Nanobody variants against a stress-response A/B barrel protein

The target is a stress-response A/B barrel domain-containing protein from the fungal group leotiomyceta, and the sequence used may be one domain of it. The binding site is mostly helical, with charged and polar side chains beside hydrophobic residues from the helix and nearby strands.

Target sequence: MSIITHIVLFQFKADASPEAVKDVCTRMLALRENCLHPTSQKPYILTSSGGVDNSIEGIQNGITHAFVVKFASTEDRDYYVNKDPAHRTFVQSLDGVIEKAQVVDFTGGVF

Starting nanobody sequence: DVQLVESGGGLVQAGGSLRLSCAASGFTFSDYDMYWGRQAPGKGREWVSGISDDGKVKAYASSVKGRFTISRDNAKNTLYLQMNNLKPEDTALYYCARFDFGGLTGPENYWGQGTQVTVSS

Predicted starting complex, target first:
Amino acid sequence: MSIITHIVLFQFKADASPEAVKDVCTRMLALRENCLHPTSQKPYILTSSGGVDNSIEGIQNGITHAFVVKFASTEDRDYYVNKDPAHRTFVQSLDGVIEKAQVVDFTGGVF
Amino acid sequence: DVQLVESGGGLVQAGGSLRLSCAASGFTFSDYDMYWGRQAPGKGREWVSGISDDGKVKAYASSVKGRFTISRDNAKNTLYLQMNNLKPEDTALYYCARFDFGGLTGPENYWGQGTQVTVSS
């Protein structure tokens, strides 16, 4: 079993309303319940969490929010990224609200 | 040429209903996720609702959830938005869009010219 940690960093646009930001964050977290495996039709995201940046180093480089999502396998991560219609619908909802996104994935202990 | 033509807008009193349509041509409609957006005067674009290519997955902005219903008819190449219990804050130019995955900005999506919805109090 290769647990994949999927890290998503968002910079919301400076003029995005607090309501729009909250809405995106809520929908991002809801993906754990809304993303269903194509065969079992059951949720396949192991964990999902996120929040607003509260770092103190001052080197967040414009990032305002971070999310951490874990998958049980590379196959589940690949489906999420490439095929999952709930994920695709979430991505379209970023239109007009996001300045940039960054993604980093890793398998624990692999360097 | 990708073309998206919205219709069904108009003036309606608060609490009323409207049904918007978007006629699509120039591409294989059933291959694409679609969405509705809106833009009020002096404001940025706001995503309203989206639907997957096969129609099975639907999502709504929190401001419209429970009042608006998105649907599509792939045989007719048409996207719909049923808007119930309309409020003055729903006043905007409503446009449909073809979602091209990989884009986080408007330039990578195709939009129609929009249909005006005006909700009077």

All complexes here are modelled, and the outcomes drawn from them are predictions rather than measurements. Each variant is made from and compared with the baseline, the best design so far. Numbering is sequential along each chain, not by an antibody scheme, and residues belong to the binder unless marked as the target's.

The first variant combines Tyr32Asp and Asp33Tyr in CDR1 with Glu108Tyr in CDR3. Of the old residues, only Asp33 has a steady contact, a salt bridge to target Arg88. Is this bad news for binding? Yes, predicted binding is weaker. The pose shifts, and Tyr33 lies against target Pro85 and Arg88 and hydrogen-bonds to the backbone of target Lys83. Asp53 also loses its bridge to the arginine, so lost charge pairing is a likely cost.

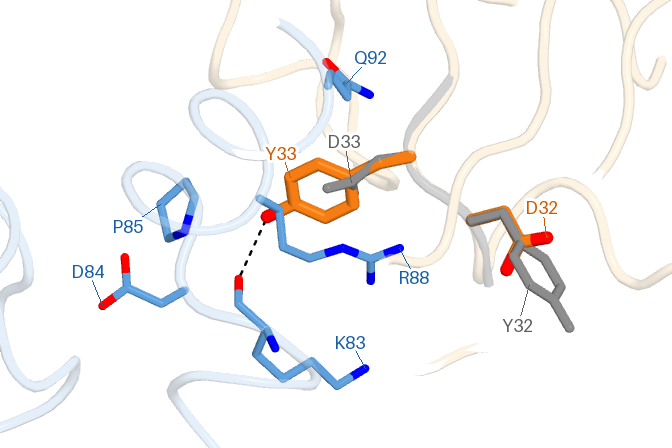
Asp33Tyr and Tyr32Asp with target Lys83, Pro85 and Arg88, the old binder laid onto the new pose, with old side chains gray, new ones orange and target residues blue. Here and below, any dashes link polar atoms that lie close in one sampled model; the discussion ignores those that don't recur across predictions.

Met34 in CDR1 only grazes target Gln92. How does Met34Tyr affect the bound state? It is predicted to be stabilised, and Tyr34 joins the baseline. The tyrosine makes equally little contact, while Phe101 gains contact with target Arg88 and Trp47 stops resting on target Gln92. These changes do not clearly explain the gain.

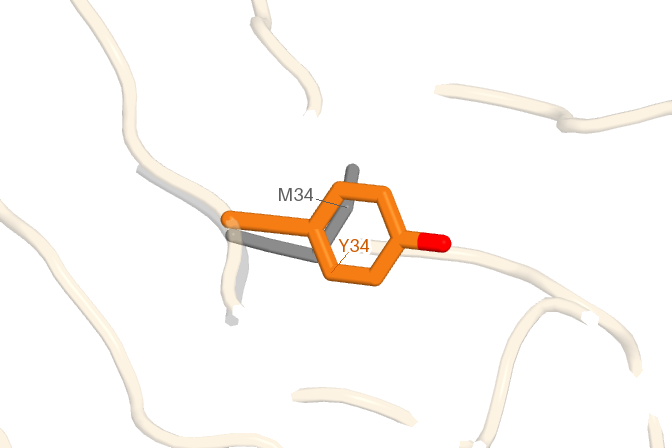
Met34Tyr, with no target residue near enough to draw.

Val57 in CDR2 rests on target Pro85 and Ala86, while Asn109 in CDR3 has no steady partner. Will Val57Thr with Asn109Lys let the binder engage more strongly? No, less strongly, according to the prediction. Thr57 keeps only the proline contact, Lys109 makes no lasting contact, and Trp47 leaves target Arg27. A polar threonine may suit this nonpolar patch less well, though its effect is not isolated.

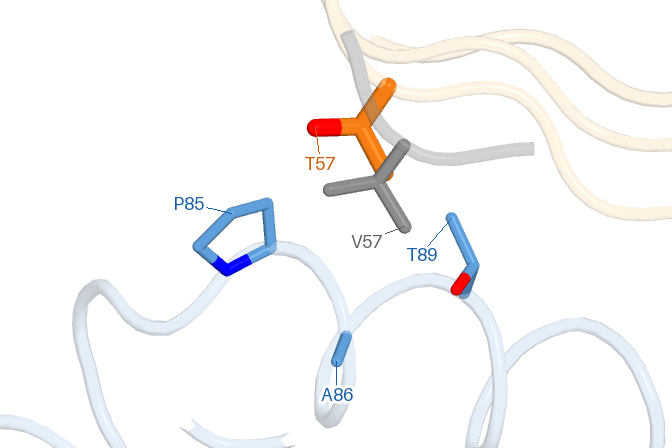
Val57Thr with target Pro85, Ala86 and Thr89.

Tyr35 in CDR1 touches target Gln92 and hydrogen-bonds to target Asp95, and Phe99 in CDR3 covers target Val91 and Gln92. Are Tyr35Gln and Phe99Thr together bad news? No, they are good news for predicted binding, and both are carried forward. Both new residues touch target Gln92, which gains hydrogen bonds from Thr99 and the Tyr34 backbone, along with packing from Trp47. Pro107 reaches target Val91, though Phe101 leaves target Val81 and His87. The smaller pair may allow a closer fit around the target's glutamine.

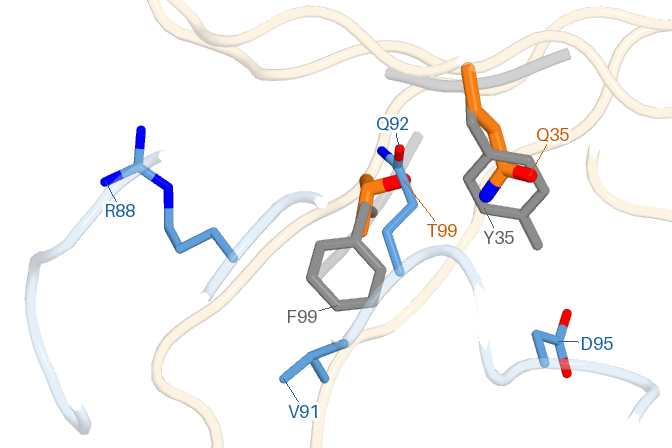
Phe99Thr and Tyr35Gln with target Arg88, Val91, Gln92 and Asp95.

Ala59 in CDR2 sits against target Thr89. What does Ala59Gln do to the bound state? The modelled complex is greatly destabilised. Gln59 adds hydrogen bonds to the backbone of target Ala86 and Phe90, but Tyr34 and Trp47 lose their hold on target Gln92. The longer side chain probably needs more room than this spot offers.

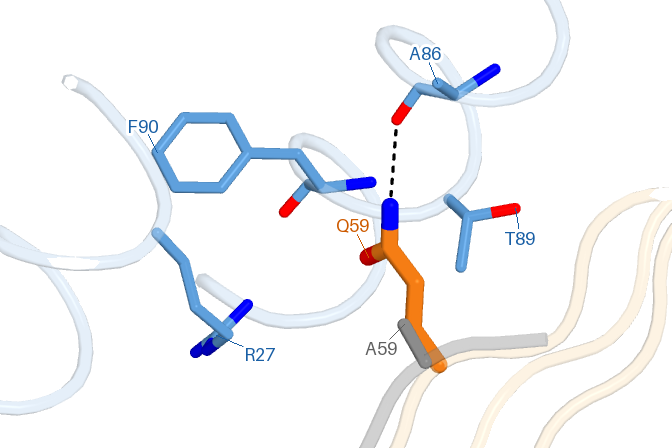
Ala59Gln with target Arg27, Ala86, Thr89 and Phe90.

Gln35 touches target Gln92, and Phe101 in CDR3 lies on target Arg88 and Val91. Will Gln35Tyr with Phe101Tyr strengthen engagement? No, it is expected to weaken. Tyr35 regains its hydrogen bond to target Asp95, while Tyr101 bonds to the backbone of target Arg88 but leaves target Val91. The lost hydrophobic contact or the added bulk at 35 could be responsible.

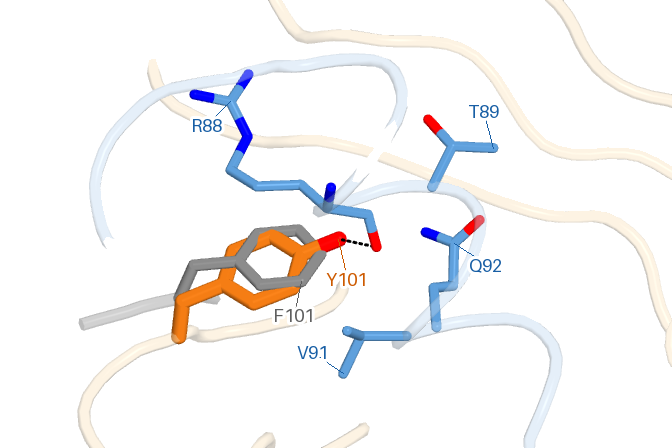
Phe101Tyr with target Arg88, Thr89, Val91 and Gln92.

Another variant joins Gln35Tyr and Phe101Tyr with Thr99Tyr, replacing a threonine that hydrogen-bonds to target Gln92. Is this trio bad news for binding? Yes, predicted binding is far weaker. Tyr99 covers target Val91 and Gln92, and Leu104 reaches target Val91 and Ala101, but Tyr101 has no steady contact. Target Gln92 loses the Tyr34 bond and the Trp47 packing, suggesting that the rings fit poorly together in this setting.

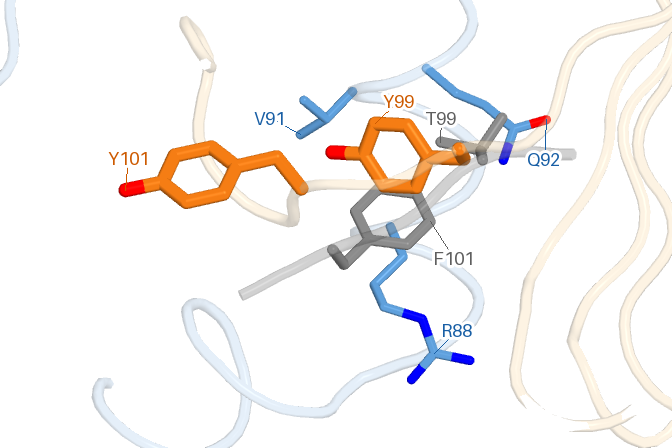
Phe101Tyr and Thr99Tyr with target Arg88, Val91 and Gln92.

Thr99Tyr and Phe101Tyr now come with Pro107Gly, which removes a CDR3 proline resting on target Val91. How would you characterise their impact on the bound state? It is predicted to be greatly stabilised, and all three enter the baseline. Tyr99 lies on target Gln92. Tyr101 settles among target Val81, Asn82, Arg88 and Val91, hydrogen-bonding to target His87 and the backbone of target Val81. Leu104 meets target Phe10, Val91 and Ala101. Gly107 has no steady contact, but its flexibility may let the loop seat these side chains. This variant also differs from the previous one in keeping Gln35, so glycine cannot take sole credit.

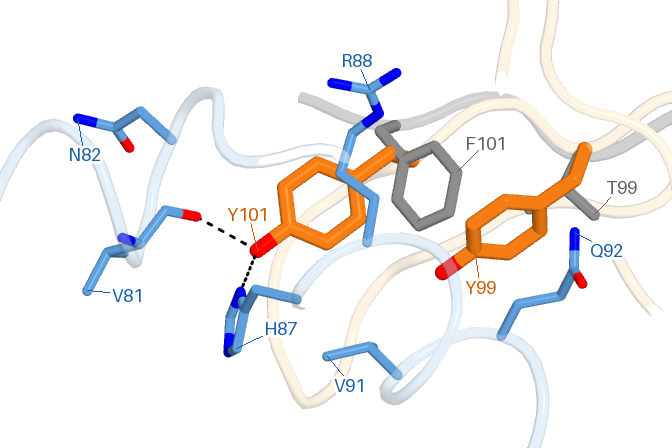
Phe101Tyr and Thr99Tyr with target Val81, Asn82, His87, Arg88, Val91 and Gln92.

Tyr101Trp replaces the ring that bonds to target Val81 and His87. Will the binder engage more strongly? No, about as strongly in the prediction, and the baseline keeps tyrosine. Trp101 bonds to the backbone of target Asn82 and touches target His87, Arg88 and Val91, while Tyr99 gains a bond to the backbone of target Gln92. Leu104 loses its contacts, so gains and losses may cancel.

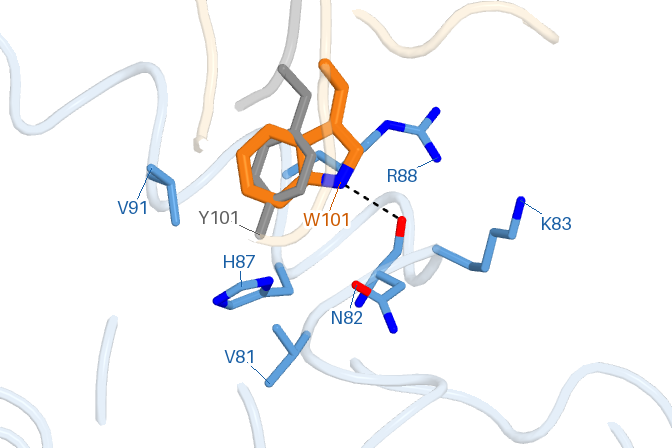
Tyr101Trp with target Val81, Asn82, His87, Arg88 and Val91.

Asp33Gly removes a side chain that forms a salt bridge with target Arg88. Is that bad news? Yes, computed binding is much weaker. Gly33 merely brushes target Gln92, Trp47 lets go of that residue, and the Asp53 salt bridge disappears too. The two aspartates appear to hold the arginine as a pair.

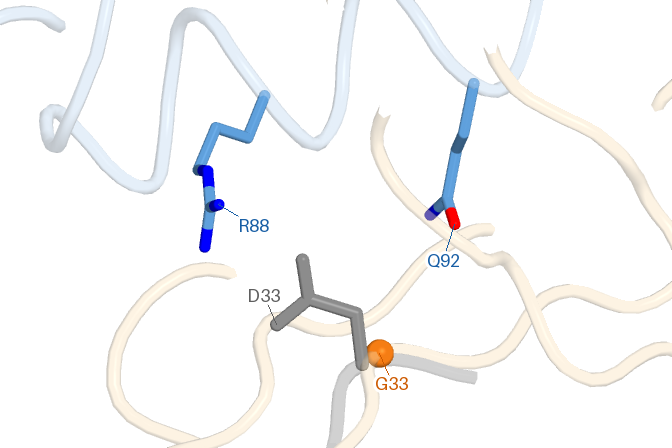
Asp33Gly with target Arg88 and Gln92.

Gly103 in CDR3 makes only glancing contact with target Val91. How does the bound state respond to Gly103Leu? It is strongly destabilised in the model. Leucine adds no real contact, and Tyr34 and Trp47 lose their bonds to target Gln92. The loop may need a backbone shape that glycine adopts more easily.

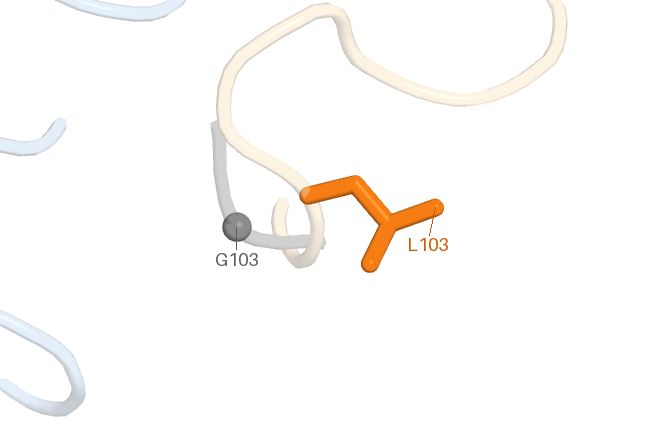
Gly103Leu, with no target residue near enough to draw.

Ser52 in CDR2 skims target Pro85, Arg88 and Thr89, while Tyr101 bonds to target Val81 and His87. Will Ser52Thr with Tyr101His tighten binding? No, it is predicted to be far looser. His101 finds no steady partner, and although Ser62 gains a hydrogen bond to target Asp23, Tyr34 and Trp47 lose theirs to target Gln92. The smaller, more polar ring may fail to fill the tyrosine's place, but Thr52 could contribute.

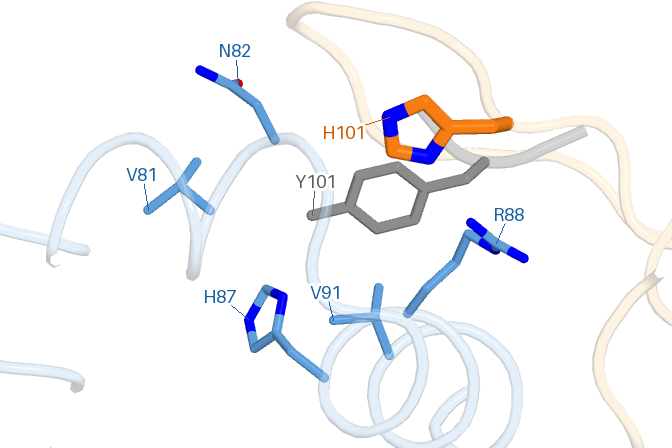
Tyr101His with target Val81, Asn82, His87, Arg88 and Val91.

Tyr99Ala removes a ring lying on target Gln92. Is this bad news for the binder? Yes, its predicted binding falls sharply. Ala99 still touches that glutamine and Asp33 gains a bond to it, but the bonds from Tyr34 and Trp47 are lost. In this baseline the ring may brace the surrounding interface.

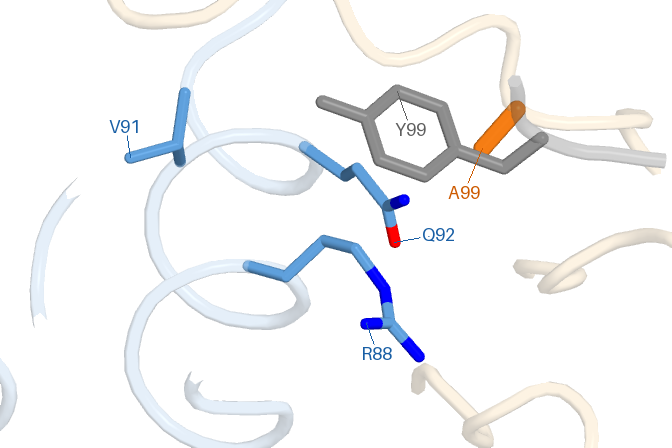
Tyr99Ala with target Arg88, Val91 and Gln92.

Ser52Thr with Tyr99Phe enlarges the lightly touching serine and takes the hydroxyl off the ring beside target Gln92. What is the impact on the bound state? A large destabilisation is predicted. Thr52 meets target Pro85 and Phe99 covers target Val91 and Gln92, but Val57 leaves target Ala86 and Leu104 leaves target Phe10 and Ala101. Either substitution could be disturbing the fit.

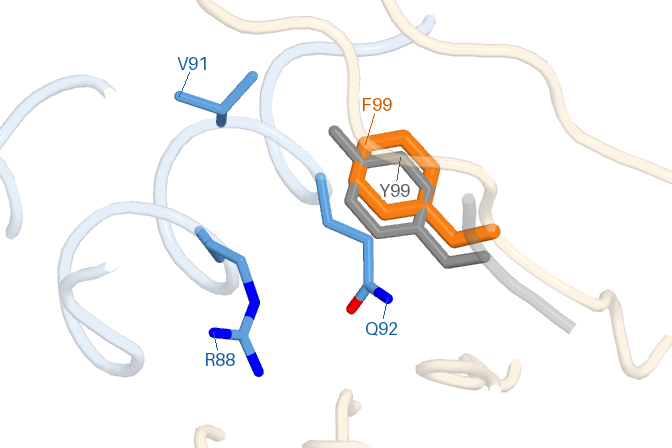
Tyr99Phe with target Arg88, Val91 and Gln92.

Asp33 pairs with target Arg88, Ile51 in CDR2 grazes target Thr89 and Gln92, and Leu104 rests on target Phe10, Val91 and Ala101. Will Asp33Asn, Ile51Leu and Leu104Ile let the binder engage more strongly? No, far less strongly in the model. Asn33 bonds to target Thr89 but cannot form a salt bridge, and Ile104 touches target Val81 instead of the leucine's partners. Target Gln92 bonds to Asn109 in place of Tyr34 and Trp47. Lost charge and altered branching may both matter, conservative as these substitutions look.

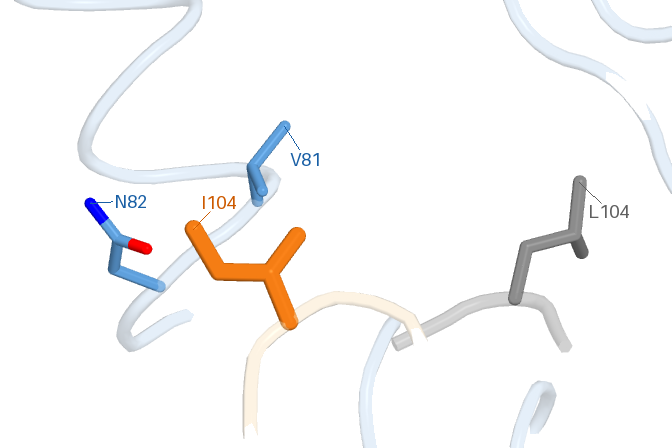
Leu104Ile with target Val81 and Asn82, the old binder laid onto the new pose.

Tyr99Leu swaps the ring against target Gln92 for an aliphatic side chain. Is it bad news for binding? Yes, binding is expected to be far weaker. Leu99 keeps the contact and Arg45 gains a salt bridge to target Asp95, but target Gln92 loses the Gln35 packing and the Tyr34 and Trp47 bonds. Hydrophobicity alone seems not to replace the tyrosine.

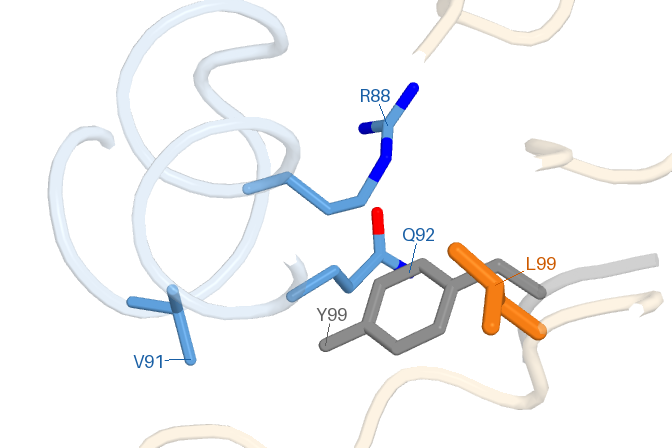
Tyr99Leu with target Arg88, Val91 and Gln92.

The best design overall carries Met34Tyr, Tyr35Gln, Phe99Tyr, Phe101Tyr and Pro107Gly relative to the start. It is predicted to bind far better, with a confidently modelled interface.

Final sequence: DVQLVESGGGLVQAGGSLRLSCAASGFTFSDYDYQWGRQAPGKGREWVSGISDDGKVKAYASSVKGRFTISRDNAKNTLYLQMNNLKPEDTALYYCARYDYGGLTGGENYWGQGTQVTVSS

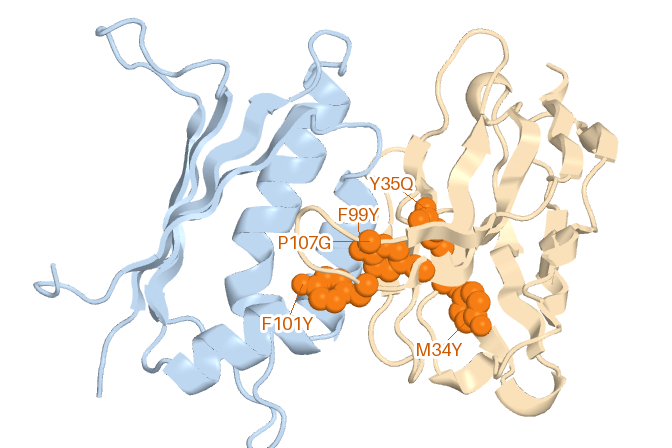
The whole final complex, with the target pale blue, the binder pale orange and the side chains that differ from the start as orange spheres.

What does this target want from a binder? The predictions favor aspartates at 33 and 53 to pair with target Arg88, and a close fit around target Gln92, with hydrogen bonds from Trp47 and the Tyr34 backbone and packing from Gln35 and Tyr99. They favor a large aromatic that can donate a hydrogen bond at 101, tyrosine or tryptophan, in the company of Gln35, Tyr99 and Gly107. Nonpolar Val57 covers target Pro85 and Ala86, and Leu104 reaches the strands at target Phe10 and Ala101.

They disfavor removing the charge at 33, adding bulk at 59 or 103, and replacing the final Tyr99 with alanine or leucine. Thr52, Phe99 and His101 also fare poorly in the final background, though they appear only in combinations. A new hydrogen bond or salt bridge elsewhere is not predicted to make up for loosening the hold of Tyr34 and Trp47 on target Gln92.